The target was protein-glutamate O-methyltransferase from Paenibacillus.

Target sequence (residues cited without a prefix): MVYSSEYMTTKNLEILIADDNDINRYVLMEMLRKLGHKVKGARHGKEAVQLAAQHSYDMIFMDLRMPELGGIEAVQQIRSAISENEKQPYIIACSTDLLNVDLLSESKMNAYISKPLRKRVIEEALSDWEDLR

Starting antibody Fv (chains H: and L:, each numbered sequentially): VH: QVQLVQSGAEVKKPGASVKVSCKASGYTFLDHALHWVRQAPGQGLEWMGRISPKSGVTKYAPRLQDRVTMTRDTSTSTVYMELSSLRSEDTAVYYCARLRQRAPMYWGQGTTVTVSS VL: DVVMTQSPLSLPVTLGQPASISCKSSQSLVNFFGRNALNWFQQRPGQSPRRLIYEASKRDSGVPDRFSGSGSGTDFTLKISRVEAEDVGVYYCMQMYRFPLTFGQGTRLEIK

Predicted starting complex, target first:
Amino acid sequence: MVYSSEYMTTKNLEILIADDNDINRYVLMEMLRKLGHKVKGARHGKEAVQLAAQHSYDMIFMDLRMPELGGIEAVQQIRSAISENEKQPYIIACSTDLLNVDLLSESKMNAYISKPLRKRVIEEALSDWEDLR
Amino acid sequence: QVQLVQSGAEVKKPGASVKVSCKASGYTFLDHALHWVRQAPGQGLEWMGRISPKSGVTKYAPRLQDRVTMTRDTSTSTVYMELSSLRSEDTAVYYCARLRQRAPMYWGQGTTVTVSS
Amino acid sequence: DVVMTQSPLSLPVTLGQPASISCKSSQSLVNFFGRNALNWFQQRPGQSPRRLIYEASKRDSGVPDRFSGSGSGTDFTLKISRVEAEDVGVYYCMQMYRFPLTFGQGTRLEIK
């Protein structure tokens, strides 16, 4: 087969959501579940790293400011555990602050979105993922 | 057979706007984003942005985001790219394209836009 | 932005001889599927671009086997084993790893 993505219309992604705010995390999890995805929550960066070591997630929403281990450090640990030529999760940084492009590139994240994570913002991030797969 | 058919050539003065259309056929319009790429005379290719027809969600190249607008009409399977505040540097061939990593790519025939005083 | 740098920018080649074009990215193009999100395009004079290679090394449909792609991560190469007259044109690499999508500057291949 020359092409593998022809006719794909439904996605059942395994998604990890790391956010220390219980409300933010549950709202995002429910939005993504309604879109047909399997979701798991992490309450801090260390938990996110542990879960990502036990499971190969398709996508990670990573809040950058969390207790135990910040999001940038968590992404670096997750990336360092995976060989450069192996499947990588698509990692979306989530923050209330405007982060510069250097931080995004240095942390090896795929995308950045601004909080609050409204439905339109989440749909935009998923559309970007769809285009690039 | 997939086709992307663009509107005809345009001549504009600086400060005007141009709107180029791209009509898609031969595939399920809602399943694929359409991108716009331009090429100034004798120059390379510059990605301008894309629109996802299902949701209408857009993404634009940062250099152009203040001047470019992309829309679609799902009833006619057509996307539009509008570039405002035209300058002589916007003189280029404008392509619409269906760009996919793991599926066939298709390009429109190109639309020449000339901006001259 | 991911910066794509091609070399050479001008490539005069004798008919029947090989040609090689380099493309380097400012960051790894290995995507979340473990594949290199690197494409090669050919643009013949007066025509729209045509994809030759996807995922760094896979030929698109209808592309002659004298075209081959190689490389991984940040360093990529397009090779033409024996240049034919119809190969005249400009060759571009393009990354589809992240937005904005970016192209190399182009390599103009001419018969000398």

All structures and binding outcomes here were predicted by computer, not measured.

## Variant 1: CDR-L1 and CDR-L3

L:p.Val30Leu + L:p.Arg35Glu + L:p.Tyr97Leu was predicted to weaken binding relative to the starting template. L:Tyr97 had hydrogen-bonded to target Asn110, L:Val30 had grazed Glu84, and L:Arg35 had lacked a stable partner. The variant could not be placed reliably, leaving the cause open.

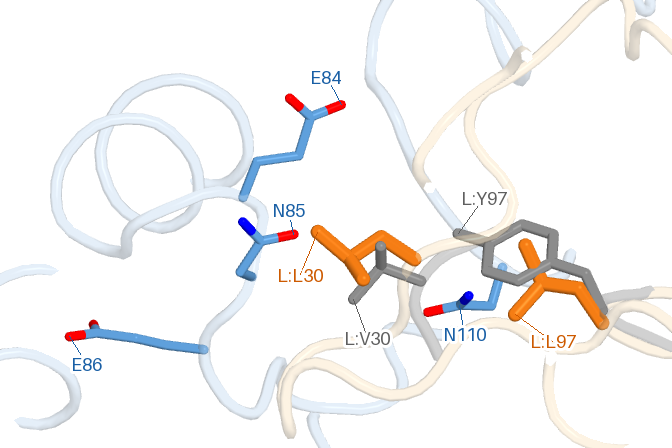
L:p.Tyr97Leu + L:p.Val30Leu overlaid on the template's pose near Glu84 and Asn110, with old side chains gray, new ones orange and target residues blue. Only one of the repeated predictions is pictured each time, with dashes for its possible hydrogen bonds; some don't hold up in repeat predictions, and the text doesn't count them.

## Variant 2: CDR-H3 and CDR-L1

With H:p.Arg102Gly + H:p.Pro104Leu + L:p.Gly34Met, computed binding stayed about level, and the template was retained. The heavy chain lost H:Arg102's hydrogen bond to Ser4 and H:Pro104's packing against Tyr3. The longer L:Met34 reached Glu84 and Glu86, where glycine had only brushed Asn85, possibly compensating.

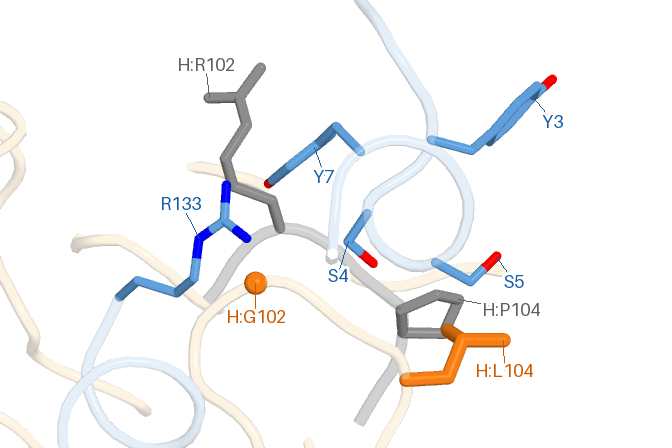
H:p.Arg102Gly + H:p.Pro104Leu beside target Tyr3, Ser4, Ser5 and Arg133.

## Variant 3: CDR-H3 and L:Phe99

The modelled interaction became much weaker with H:p.Arg102Leu + H:p.Pro104Ser + L:p.Phe99Tyr. Besides altering the partners of Ser4 and Tyr3, this added a hydroxyl to a ring lying against Asp128, Asp131 and Leu132. Burying a hydroxyl can be costly, but no dependable pose emerged to support that explanation.

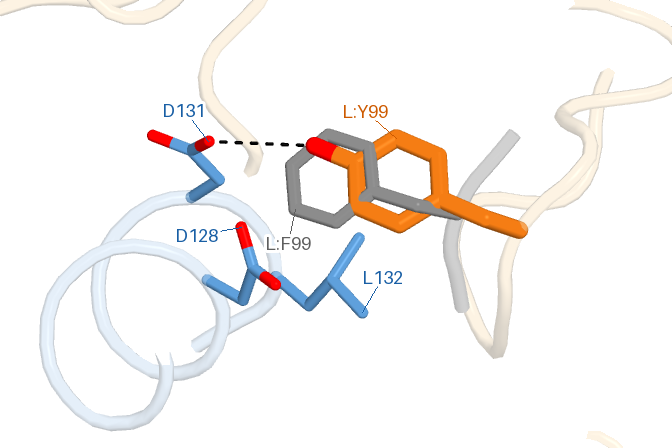
L:p.Phe99Tyr with target Asp128, Asp131 and Leu132.

## Variant 4: position 101 of both chains

H:p.Gln101Asp + L:p.Leu101Tyr was predicted to be severely damaging. Both original residues had lightly touched Leu132, and H:Gln101 also Arg133. An added acid near the target's aspartates or a bulky ring might have fitted poorly, though the variant's placement was uncertain.

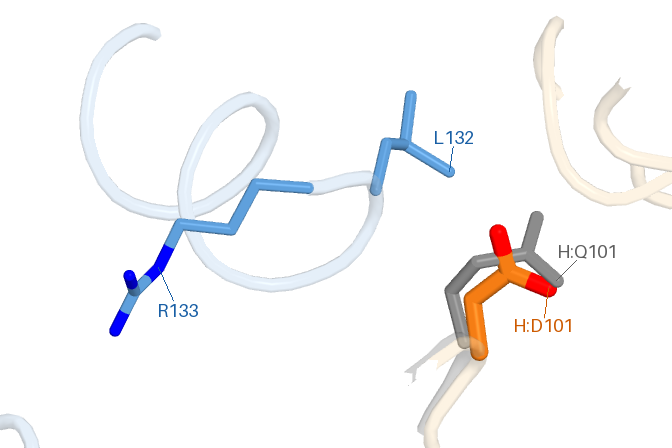
H:p.Gln101Asp overlaid on the template's pose, near target Leu132 and Arg133.

## Variant 5: light-chain aromatics

L:p.Phe33Asp + L:p.Tyr97Phe was predicted to be tolerated, without displacing the template. L:Phe97 rested against Asn110 instead of hydrogen-bonding to it, suggesting that the hydroxyl was dispensable. Position L:33 remained peripheral, brushing Lys87 instead of Arg133.

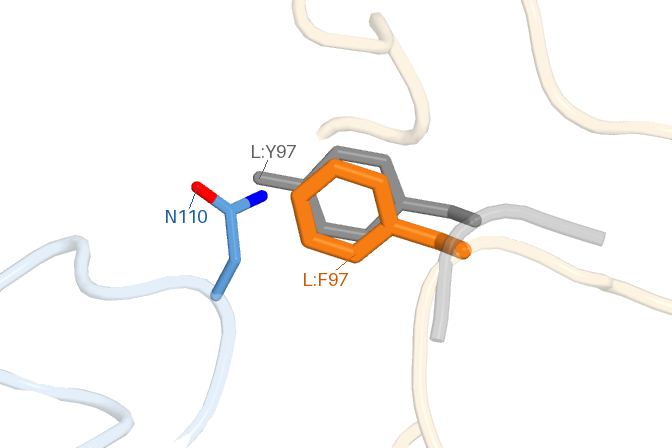
L:p.Tyr97Phe beside target Asn110.

## Variant 6: H:Arg50 and CDR-L1

Computed binding went up with H:p.Arg50Ser + L:p.Val30Tyr + L:p.Phe33Asp, which became the template. The small serine gave up arginine's salt bridges to Asp128 and Asp131, but the antibody shifted, and Asp131 gained a hydrogen bond from H:Ser52 and a salt bridge from H:Lys59. L:Tyr30 and L:Asp33 only skimmed Glu84 and Gln88, respectively. Repositioning may have supplied the benefit, with no single mutation identifiable as the cause.

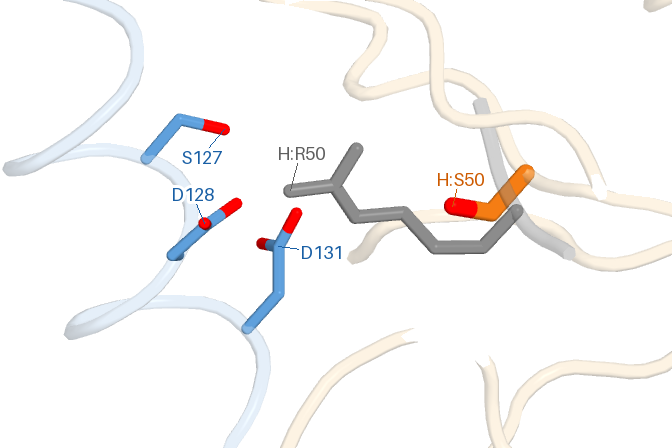
H:p.Arg50Ser with target Ser127, Asp128 and Asp131.

## Variant 7: CDR-H3 arginines and L:Met96

H:p.Arg100Lys + H:p.Arg102Lys + L:p.Met96Leu left predicted binding essentially unchanged and was not kept. Lysine preserved the charge but not H:Arg100's salt bridge and hydrogen bond to Glu130, while H:102 stayed marginal. In the shifted pose, new packing of L:Leu96 against Leu132 and L:Gln27 against Val101 perhaps balanced the loss.

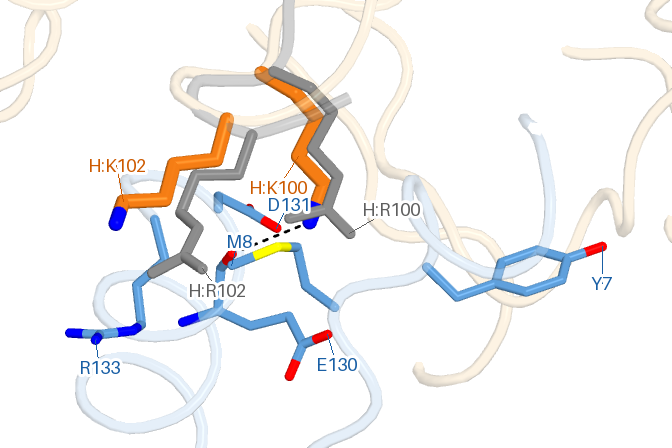
H:p.Arg100Lys + H:p.Arg102Lys near target Tyr7, Glu130 and Arg133.

## Variant 8: light-chain phenylalanines

L:p.Phe32Asn + L:p.Phe99Tyr weakened the modelled interaction. L:Phe32 had lain against Tyr90 and Trp129; asparagine lost Tyr90 but hydrogen-bonded to Asp58, Gln88 and Trp129. L:Tyr99 kept Leu132 while losing Asp128 and Asp131, and the shifted H:Ser52 and H:Lys59 also released Asp131. The new polar bonds apparently could not repay those losses.

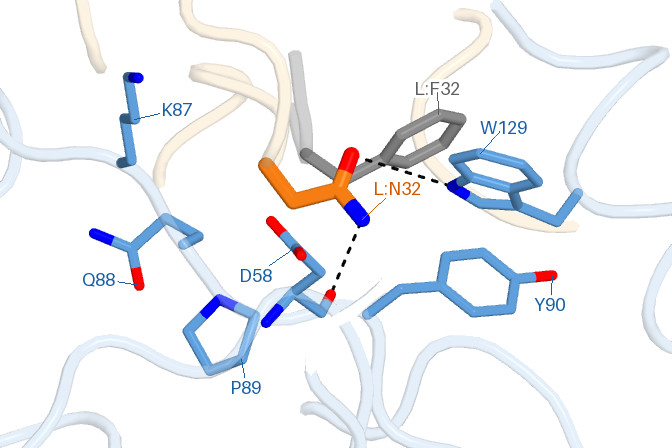
L:p.Phe32Asn near target Asp58, Gln88, Tyr90 and Trp129, with the template overlaid on the new pose.

## Variant 9: H:Thr28 and L:Tyr97

H:p.Thr28Ile + L:p.Tyr97Leu was predicted to strengthen binding and was carried forward. Neither residue at H:28 engaged the target consistently. L:Tyr97 had grazed Met109, Asn110 and Leu132, whereas leucine grazed only Leu132. The pose moved, but these contacts did not explain the gain.

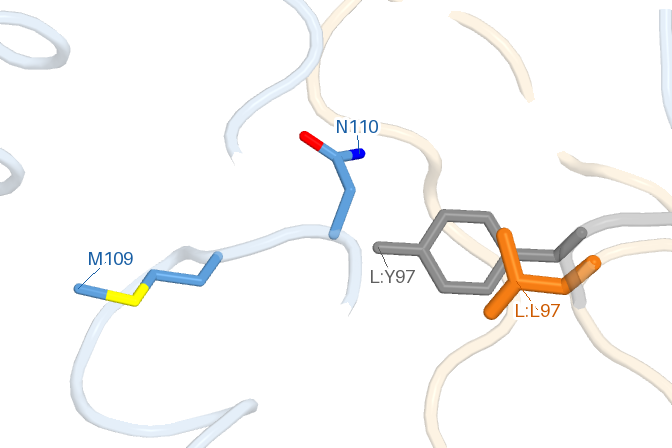
L:p.Tyr97Leu beside target Met109 and Asn110.

## Variant 10: CDR-H1 and CDR-H2

The modelled interaction grew stronger with H:p.Ile28Thr + H:p.Ala33Asn + H:p.Ser50Tyr, making this the template. The restored H:Thr28 remained disengaged. H:Asn33 kept alanine's packing against Asp131 and added hydrogen bonds to it and to the Ser127 backbone. Where serine had lacked a partner, H:Tyr50 lay against Ser127 and hydrogen-bonded to Asp128 and the Glu124 backbone.

As the pose adjusted, H:His35 bonded to Asp131 in place of H:Ser52, and H:Ser55 and H:Val57 met Glu123. Longer hydrogen-bond donors plausibly suited this acidic helix, although their contributions were not separated.

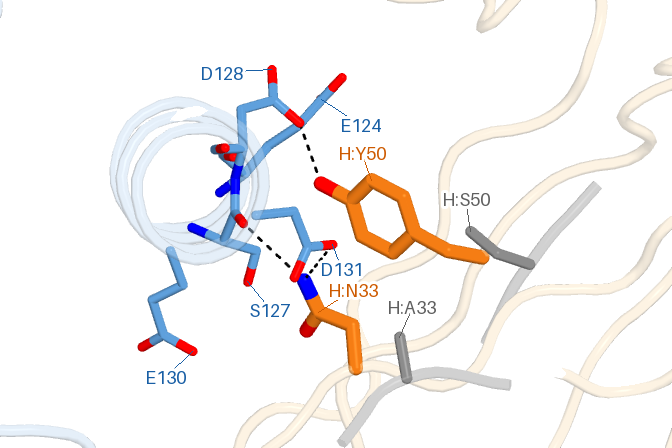
H:p.Ala33Asn + H:p.Ser50Tyr with target Glu124, Ser127, Asp128 and Asp131.

## Variant 11: CDR-H2 and L:Phe99

H:p.Tyr50His + H:p.Lys59Tyr + L:p.Phe99Ile sent computed binding sharply down. Histidine still bonded to Asp128, and isoleucine kept the packing against Asp128 and Leu132. However, neutral H:Tyr59 forfeited lysine's salt bridges to Glu124 and Asp128, and H:Arg100 lost its bridge to Asp131. Poorer charge pairing was a likely contributor.

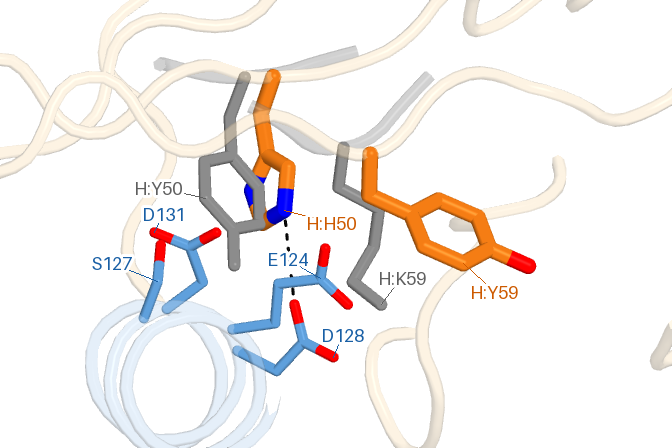
H:p.Tyr50His + H:p.Lys59Tyr near target Glu124, Asp128 and Asp131.

## Variant 12: H:His35 and L:Tyr54

H:p.His35Tyr + L:p.Tyr54Trp was predicted to be damaging. Both larger rings kept their partners: H:Tyr35 hydrogen-bonded to Asp131, and framework residue L:Trp54 sat against Tyr3. H:Val57 lost Glu123, but packing appeared elsewhere, so the contacts offered no clear explanation.

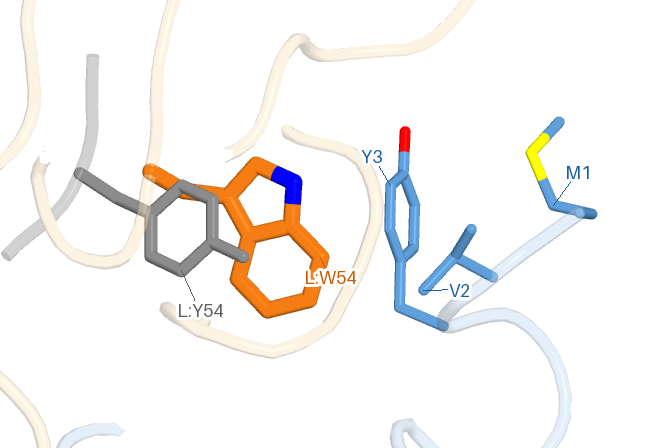
L:p.Tyr54Trp beside target Met1, Val2 and Tyr3.

## Variant 13: H:Tyr50, H:Ala103 and L:Phe32

Predicted binding fell steeply with H:p.Tyr50Thr + H:p.Ala103Val + L:p.Phe32His. The short threonine lost tyrosine's hydrogen bonds, H:Val103 found no lasting partner, and L:His32 exchanged packing against Arg79, Lys108 and Met109 for contacts around Gln88, Tyr90 and Trp129. H:Arg100 and H:Gln101 also lost their bonds to Asp131, suggesting a looser hold on the helix.

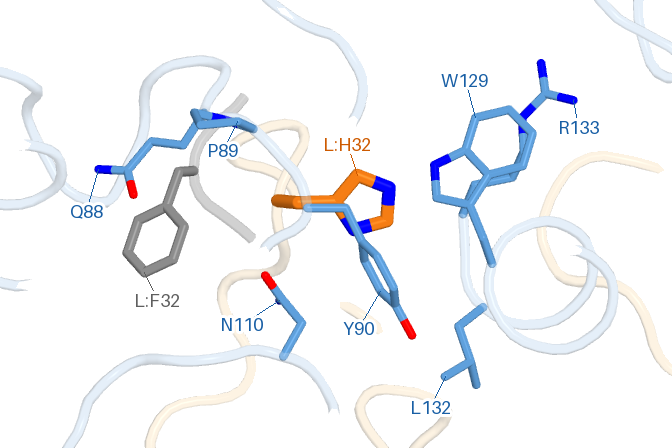
L:p.Phe32His near target Gln88, Tyr90, Trp129 and Arg133, with the template overlaid on the new pose.

## Variant 14: H:Tyr50 and CDR-H3

H:p.Tyr50Arg + H:p.Ala103Glu + H:p.Met105Pro made little difference to computed binding, so the template stood. H:Arg50 retained packing against Ser127 and formed salt bridges with Asp128 and Asp131, perhaps offsetting the loss of tyrosine's hydrogen bonds and H:Arg100's bridge to Asp131. Neither new CDR-H3 residue held a stable contact.

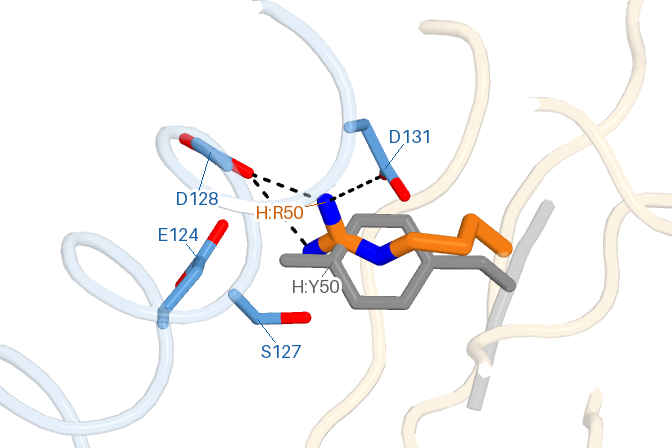
H:p.Tyr50Arg with target Ser127, Asp128 and Asp131.

## Variant 15: H:Asn33, H:Pro104 and L:Tyr54

H:p.Asn33Met + H:p.Pro104Ala + L:p.Tyr54Ala was predicted to weaken binding. Methionine lay against Ser127 and Asp131 but could not reproduce asparagine's hydrogen bonds. The alanines removed rings that had pressed against Tyr3 and, for proline, Met8. Either loss could have mattered.

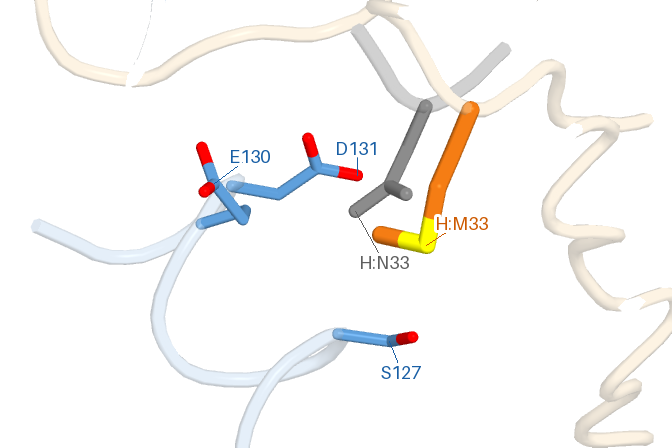
H:p.Asn33Met beside target Ser127, Glu130 and Asp131.

## What the predictions favored

Variant 10 was the best overall, with far stronger predicted binding than the start. It carried H:p.Ala33Asn + H:p.Arg50Tyr + L:p.Val30Tyr + L:p.Phe33Asp + L:p.Tyr97Leu, and its interface was modelled with confidence.

Final sequence: VH: QVQLVQSGAEVKKPGASVKVSCKASGYTFLDHNLHWVRQAPGQGLEWMGYISPKSGVTKYAPRLQDRVTMTRDTSTSTVYMELSSLRSEDTAVYYCARLRQRAPMYWGQGTTVTVSS VL: DVVMTQSPLSLPVTLGQPASISCKSSQSLYNFDGRNALNWFQQRPGQSPRRLIYEASKRDSGVPDRFSGSGSGTDFTLKISRVEAEDVGVYYCMQMLRFPLTFGQGTRLEIK

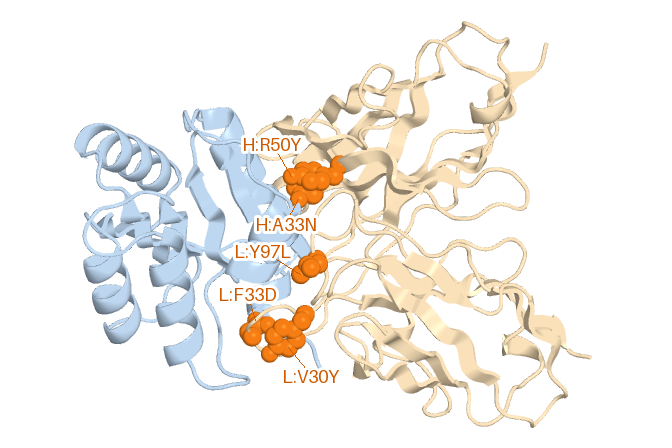
The final complex, with the target pale blue, the binder pale orange and side chains differing from the start as orange spheres.

The predictions favored hydrogen-bond donors and positive charges facing the target's acidic helix, from Glu123 to Leu132. H:Asn33, H:His35 and H:Tyr50 supplied the donors, while H:Lys59 paired with Glu124 and Asp128, and H:Arg100 with Glu130 and Asp131. Alongside H:Asn33, position H:50 appeared to suit a long side chain, either tyrosine or arginine.

Around this polar core, the preferred design packed rings against the target: L:Phe99 against Asp128 and Leu132, L:Phe32 against Arg79, Lys108 and Met109, and H:Pro104 and L:Tyr54 against Tyr3.

Predictions disfavored combinations that removed H:Lys59's charge or H:Asn33's amide, shortened H:Tyr50, made L:Phe32 or L:Phe99 more polar, enlarged H:His35 and L:Tyr54, or paired an acid at H:101 with tyrosine at L:101. Because every variant combined mutations, these preferences remained inferences.